Side-chain replacements in a minibinder against a Dps family protein

The target was a Dps family protein from Peptostreptococcaceae. Its binding site comprised two helical segments and their adjoining loops, which presented aromatic and aliphatic side chains among polar and charged ones.

Target sequence: MNKDLYSMINMLLWDLTVAQRNIQILHWNIKDSNFISIHEYLGQVYNALNNYIDMTAEQLRFQEEFPKGSLSDAIKNSKIPPISSSRNYSQKEVLCLAISNIIALRKAAYDIASFDNNNTEPNLISGFDEQISYYSKVLYFLRSSLLEDCN

The starting design was a 77-residue minibinder with two helices joined by an aspartate-rich loop.

Starting sequence: SELEKDLKHAEKMFKKFKKKYKKMKKGDDDDDDDDDDDPPNFTIEELQFILQLFQIDIQELKKQIREEDDDDDDDDN

This is the structural model for those sequences.
Amino acid sequence: MNKDLYSMINMLLWDLTVAQRNIQILHWNIKDSNFISIHEYLGQVYNALNNYIDMTAEQLRFQEEFPKGSLSDAIKNSKIPPISSSRNYSQKEVLCLAISNIIALRKAAYDIASFDNNNTEPNLISGFDEQISYYSKVLYFLRSSLLEDCN
Amino acid sequence: SELEKDLKHAEKMFKKFKKKYKKMKKGDDDDDDDDDDDPPNFTIEELQFILQLFQIDIQELKKQIREEDDDDDDDDN
């Protein structure tokens, strides 16, 4: 496997690992929201991210590479900062943090899908195109739910 | 009031996704009245779920507005 491609896929795996737990924490700790929909939709999102963690790691295994998939690897290397689980998050905080995390995931998946170095693995690219499409749907929902701009 | 602003927002979101849902059930995307921001290609099942969520929001907000009105009437003692 190309070394740059391996690094991109592993970066997405690390970002997914941190983001999945961040979204789950936001789902647990959202407070003072009049919109039950935000809580319920985030429940769907972190479950979907768990599936994408598995799919992303399996792409490396299909190429006989080992993912660097430990929690320690993710915390050390992810570009997404982990959030605290010991506080409440307002509706605006939840939406803005979730948007930030999903933007980062979409960017990482996009960089993999747009890798053009005579890569002839169509099944690899289509798997990451699926992730990009999902992240766009999540962003549309989250941005539609905002009452104020994120700052 | 804040609850009424939130209700209007939930109703706006319901209409937004309902419009996309109706377009998909007809099977034709050439209708030009909803091309404003190129929304993602949700499936029918995804749209049904999202519509249910905003309907729950609308129901709960209407209930809270009614309860707030009832509490004001009962607090004359």

All structures and outcomes were computed by a predictive model, and none was confirmed by experiment. Each trial was built on and compared with the reference, meaning the best design up to that point. All replacements were in the binder.

Trial 1. I50->F, in the second helix, left the ranking essentially unchanged. The isoleucine had rested against target Y41 and F141, and phenylalanine met the same two rings, while binder A10 came into contact with target F35. This aromatic patch appeared to accept either hydrophobic side chain, with no advantage for the larger one. The starting design remained the reference.

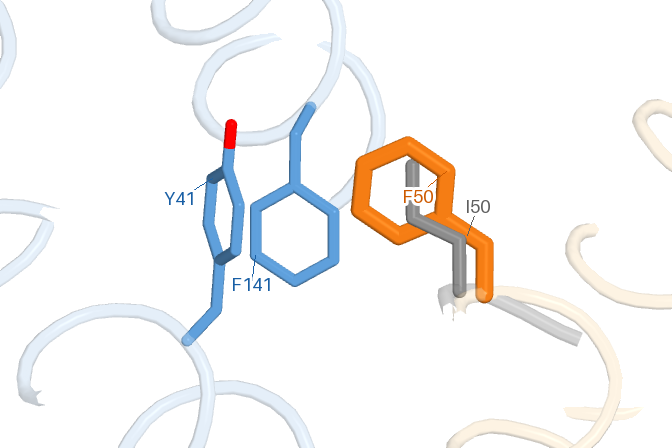
I50->F is shown with the old side chain in gray, the new one in orange, and target Y41 and F141 in blue. The close-ups each come from a single predicted structure, whose polar contacts are dashed; the text counts only contacts that most of the models share.

Trial 2. A10->F, in the first helix, produced a predicted loss. Alanine had only grazed target F35, whereas the new ring packed against it, and binder L53 also reached target F141. However, binder D6 and H9 both lost contact with F35, and D6 gave up its hydrogen bond to target N34. The bulky ring probably displaced neighbors that already served this loop well, and it was not kept.

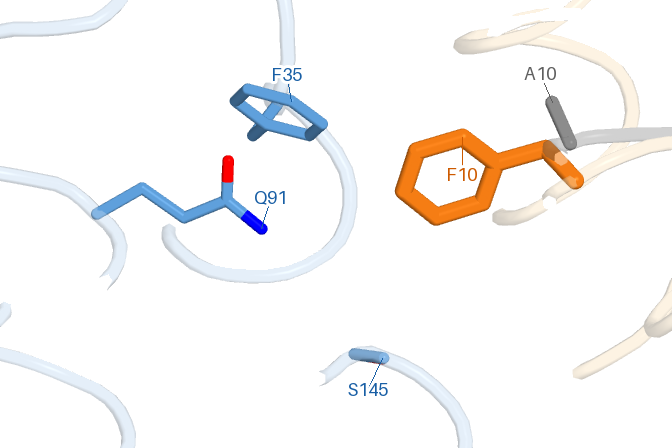
A10->F is shown with target F35, Q91 and S145.

Trial 3. K16->P/I56->L ranked far lower than the reference. In the first helix, K16 had lain against target Y140 and hydrogen-bonded to target S144; proline lost the bond and scarcely reached the ring. In the second helix, leucine retained little of the isoleucine's contact with target I36. Binder P40 also parted from target S136. Proline lacks a backbone amide hydrogen and may have distorted its helix, although the effects of the two replacements could not be separated. Both were discarded.

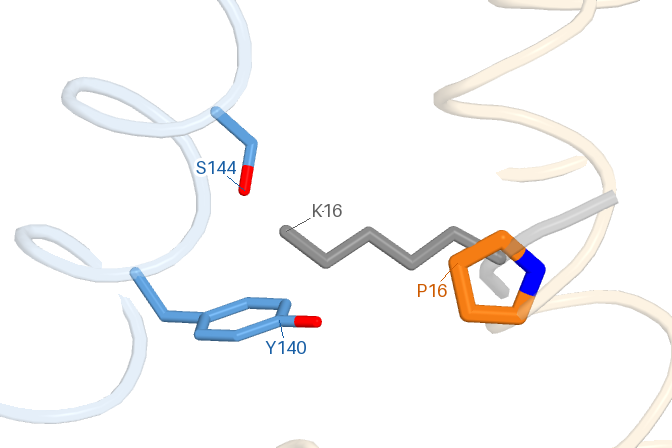
K16->P is shown with target Y140 and S144.

Trial 4. With P40->F, in the loop, the design was predicted to bind worse. Phenylalanine touched the same target residues as proline: S136, K137 and Y140. Nearby, binder P39 lost its contact with Y140 while binder K20 gained one. Because proline restricts backbone rotation, it may have held the loop in a shape suited to this helical surface, a role that extra bulk could not fill. P40 was retained.

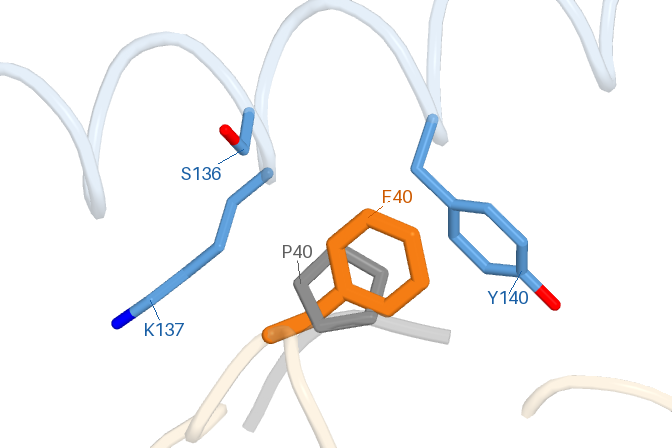
P40->F is shown with target S136, K137 and Y140.

Trial 5. F54->T/D57->V, both in the second helix, gave a large predicted loss. F54 had covered target S37 and F141, and the smaller threonine made no consistent contact. D57 had sat against target F35 and hydrogen-bonded to the backbone of target I36 and S37 and to the S37 side chain; valine merely brushed target N34 and S37. Binder D6 and H9 also left F35 and binder I50 left target Y41, although binder M13 reached F141. A carboxylate suits the exposed backbone amides at the start of a helix, so its removal plausibly contributed, as did the loss of the aromatic ring. Neither replacement was carried forward.

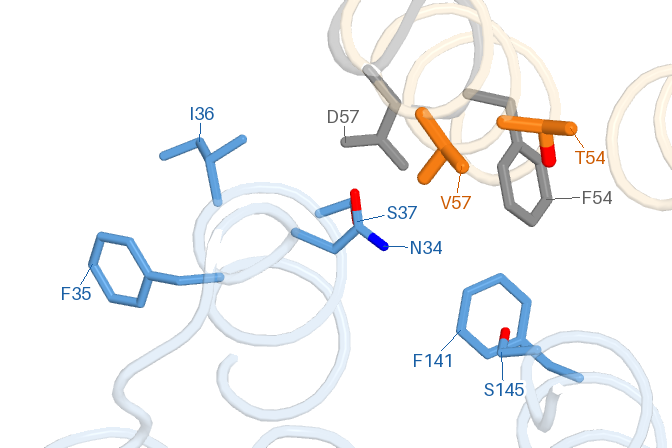
F54->T/D57->V is shown with target N34, F35, I36, S37, F141 and S145.

Trial 6. E46->V/E60->Q underperformed by a wide margin in silico. In the reference, these second-helix residues met opposite ends of the site: E46 formed a salt bridge with target K137, and E60 leaned on target I36. The variant could not be placed reliably on the target, so its contacts were unknown. Valine cannot form a salt bridge, which offered one possible explanation, but the pair removed two negative charges at once. The reference stayed the same.

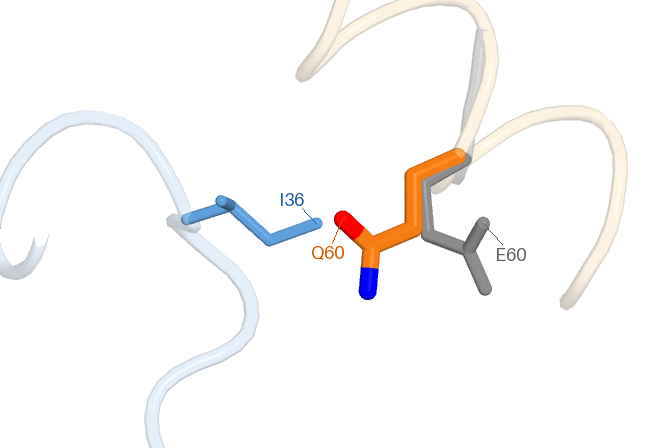
E60->Q is shown with target I36, with the variant superimposed on the earlier design's pose.

Trial 7. E46->D/L53->R, also in the second helix, was predicted to bind much worse. No dependable binding geometry emerged, leaving only the old contacts to interpret. Aspartate kept the charge that had paired with target K137 but shortened its reach. L53 had nestled among target S37, E40 and Y41, where a long, charged arginine may have been difficult to accommodate despite the nearby glutamate. Either change could have been responsible, and both were dropped.

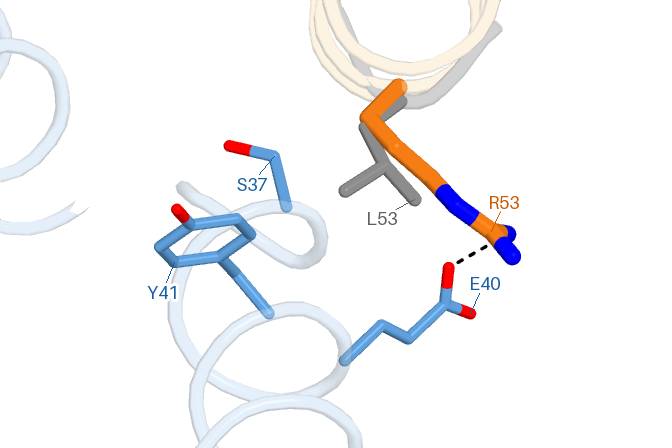
L53->R is shown with target S37, E40 and Y41.

Trial 8. L53->Y/D57->L ranked lower. The binder shifted on the target, and its second helix made different contacts. Whereas L53 had met target S37, E40 and Y41, tyrosine lay against target F35, S37, I38, F141 and S145 and hydrogen-bonded to target Q91. Leucine at position 57 lost the aspartate's hydrogen bonds to target I36 and S37 and only skimmed target F35 and L147. Binder D6 left target N34 and F35 for L147, binder H9 also left F35, and the binder loop added contacts with target Y140 and F141. The new interactions apparently did not compensate for the original polar network, and the pair was not adopted.

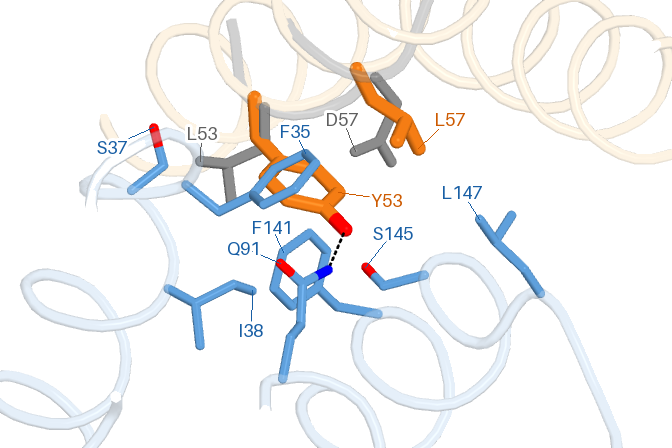
L53->Y/D57->L is shown with target F35, S37, I38, Q91, F141, S145 and L147, with the old binder superimposed on the new pose.

Trial 9. E46->Q/I56->V resulted in a large predicted loss. Both second-helix positions kept their partners: glutamine still lay along target K137, with a hydrogen bond in place of the salt bridge, and valine still met target I36. Binder I50 lost its contact with target Y41. Together with trials 6 and 7, this suggested that K137 favored a partner with both the charge and the length of glutamate, although none of the three changed E46 alone. The starting design was again retained.

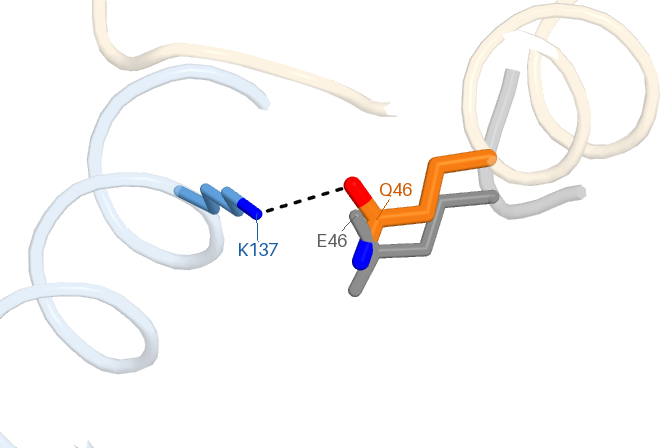
E46->Q is shown with target K137.

Trial 10. K20->L, in the first helix, outperformed the reference in silico. The lysine had made no consistent contact with the target, whereas leucine settled against target Y140, a ring already bordered by binder K16, F17, P39, P40 and F42. Leucine favors helices and offers a compact nonpolar surface, so it may have extended the hydrophobic enclosure of the tyrosine or steadied this part of the binder. This variant became the reference.

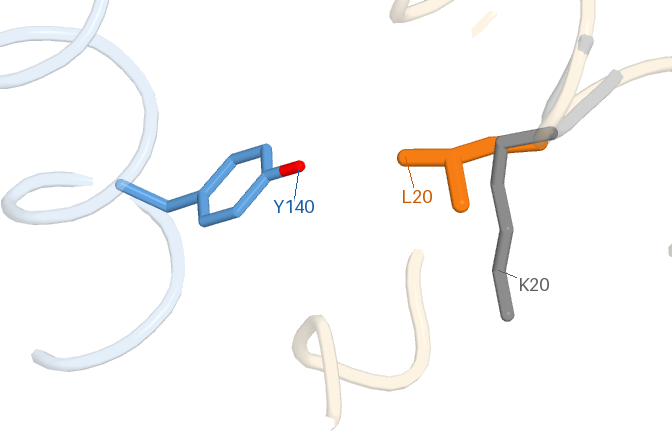
K20->L is shown with target Y140.

Trial 11. M13->A/I65->V ranked about level with the new reference. In the first helix, alanine kept only a trace of the methionine's contact with target S144, while binder H9 and A10 gained contacts with target S145 and F35, respectively. Position 65, in the second helix, had no lasting contact before or after. The methionine's bulk thus seemed dispensable, or its loss was offset by the neighboring contacts. The pair was not carried forward.

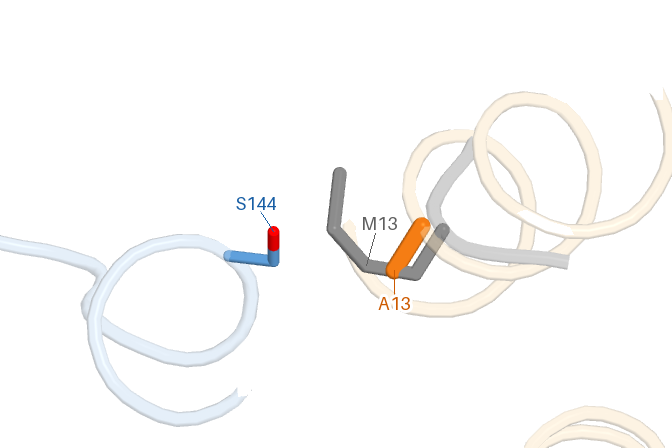
M13->A is shown with target S144.

Trial 12. D35->V, in the acidic stretch of the binder loop, brought neither a predicted gain nor a loss. Neither aspartate nor valine engaged the target consistently. Exchanging a charge for a hydrophobic group presumably offered little where there was no partner to bury it against, and the reference was unchanged.

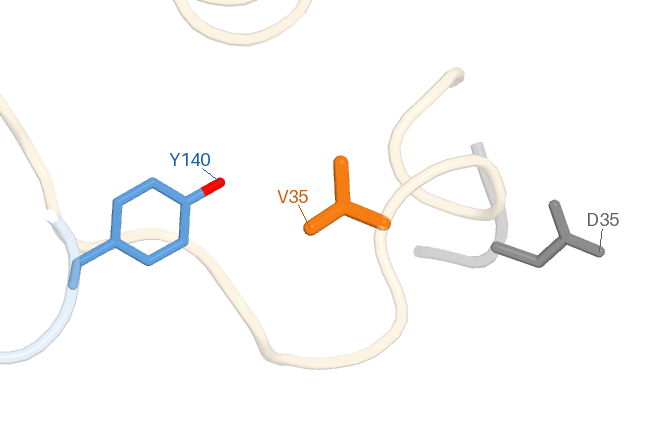
D35->V is shown with target Y140, with the old binder superimposed on the new pose.

Trial 13. F42->L, near the end of the loop, ranked far lower. Phenylalanine had spanned target K137 and Y140, but leucine reached only K137. As a single replacement, this showed that hydrophobic character alone was insufficient in the model. The broad aromatic ring was probably needed to meet both the lysine's aliphatic stem and the tyrosine. F42 was kept.

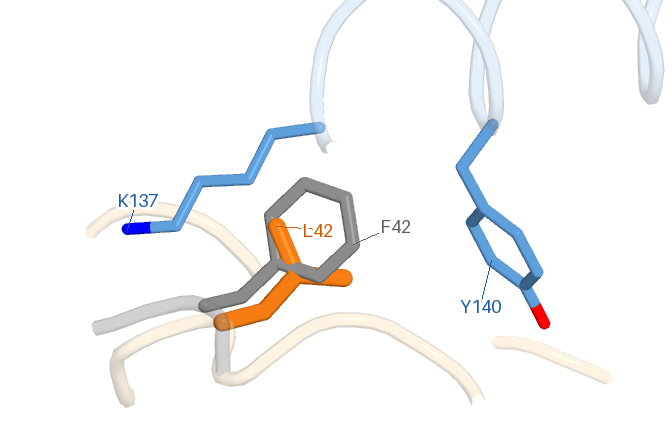
F42->L is shown with target K137 and Y140.

Trial 14. D6->S/P40->S underperformed in silico. In the first helix, serine preserved the aspartate's hydrogen bond to target N34 and its contact with target F35, and also packed against N34. In the loop, serine lost the proline's contacts with target S136, K137 and Y140. New contacts from binder H9 to target S145 and from binder D38 to Y140 did not make up the difference. Position 40 was the likelier cause, in keeping with trial 4, though an effect of position 6 could not be excluded. Both replacements were set aside.

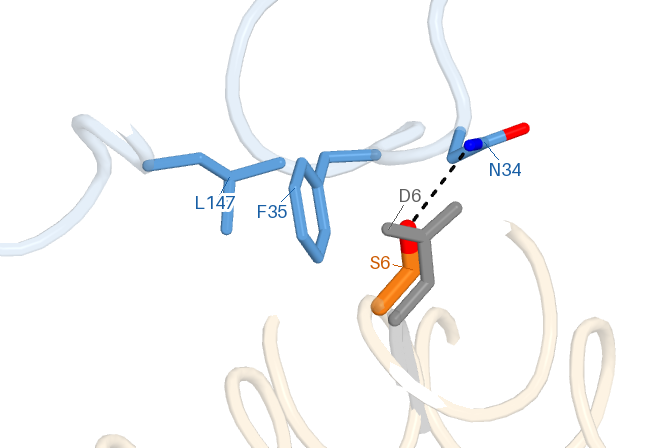
D6->S is shown with target N34, F35 and L147.

Trial 15. M13->N/F49->N yielded a predicted gain. In the first helix, N13 kept the methionine's contact with target S144 and added a hydrogen bond to its backbone. In the second, F49 had rested against target Q44, and N49 hydrogen-bonded to it instead. Binder I50 lost its contact with target Y41, which suggested that this contact alone did not explain trials 5 and 9. Both amides appeared better matched to their polar partners than the hydrophobic groups had been, but neither could be credited individually. This variant became the reference.

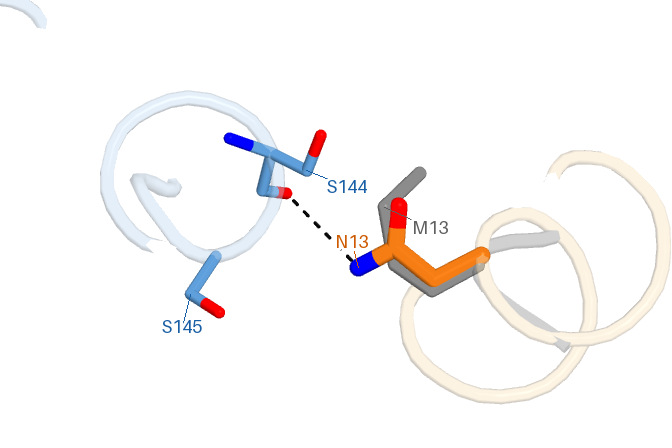
M13->N is shown with target S144 and S145.

Trial 16. With E2->K/E60->N, the design was predicted to bind about as well as the reference. At the start of the first helix, E2 had made no stable contact, and lysine only just reached target N34. In the second helix, asparagine maintained the glutamate's contact with target I36. A negative charge at position 60 therefore seemed unnecessary, which pointed further toward E46 as the source of the loss in trial 6. The pair was not adopted.

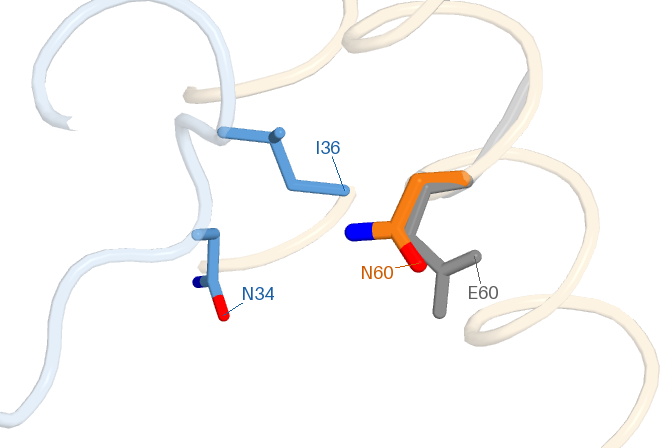
E60->N is shown with target N34 and I36.

The best design overall was that of trial 15, which carried M13->N/K20->L/F49->N. It ranked far higher than the starting design, and its interface was predicted with confidence.

Final sequence: SELEKDLKHAEKNFKKFKKLYKKMKKGDDDDDDDDDDDPPNFTIEELQNILQLFQIDIQELKKQIREEDDDDDDDDN

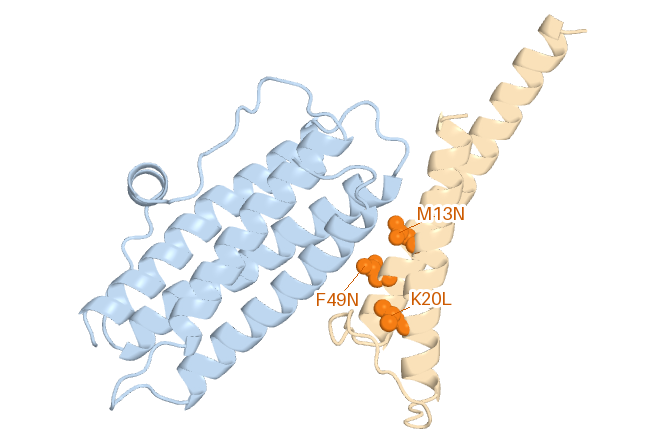
The final complex is shown with the target in pale blue, the binder in pale orange, and the side chains that differ from the start as orange spheres.

Around target K137 and Y140, the predictions favored an aromatic ring at binder position 42, a rigid proline at 40 and, on the evidence of paired replacements, glutamate at 46. They also favored keeping binder K16, which linked target Y140 and S144, and placing leucine at 20, although its contact with Y140 was not evident in the final complex. Around target F35 to Y41, the preferred binder had aspartate at 57 for backbone hydrogen bonds, supported by hydrophobic L53, F54 and I56, all tested only in pairs. Opposite target S144 and Q44, small hydrogen-bonding amides at 13 and 49 were favored together.

Binder positions 2, 35, 50, 60 and 65 each tolerated a replacement without predicted benefit. The predictions argued against a bulky ring at 10, proline within the first helix, a smaller aliphatic side chain at 42, and changes that disturbed the salt bridge at 46 or the hydrogen bonds at 57.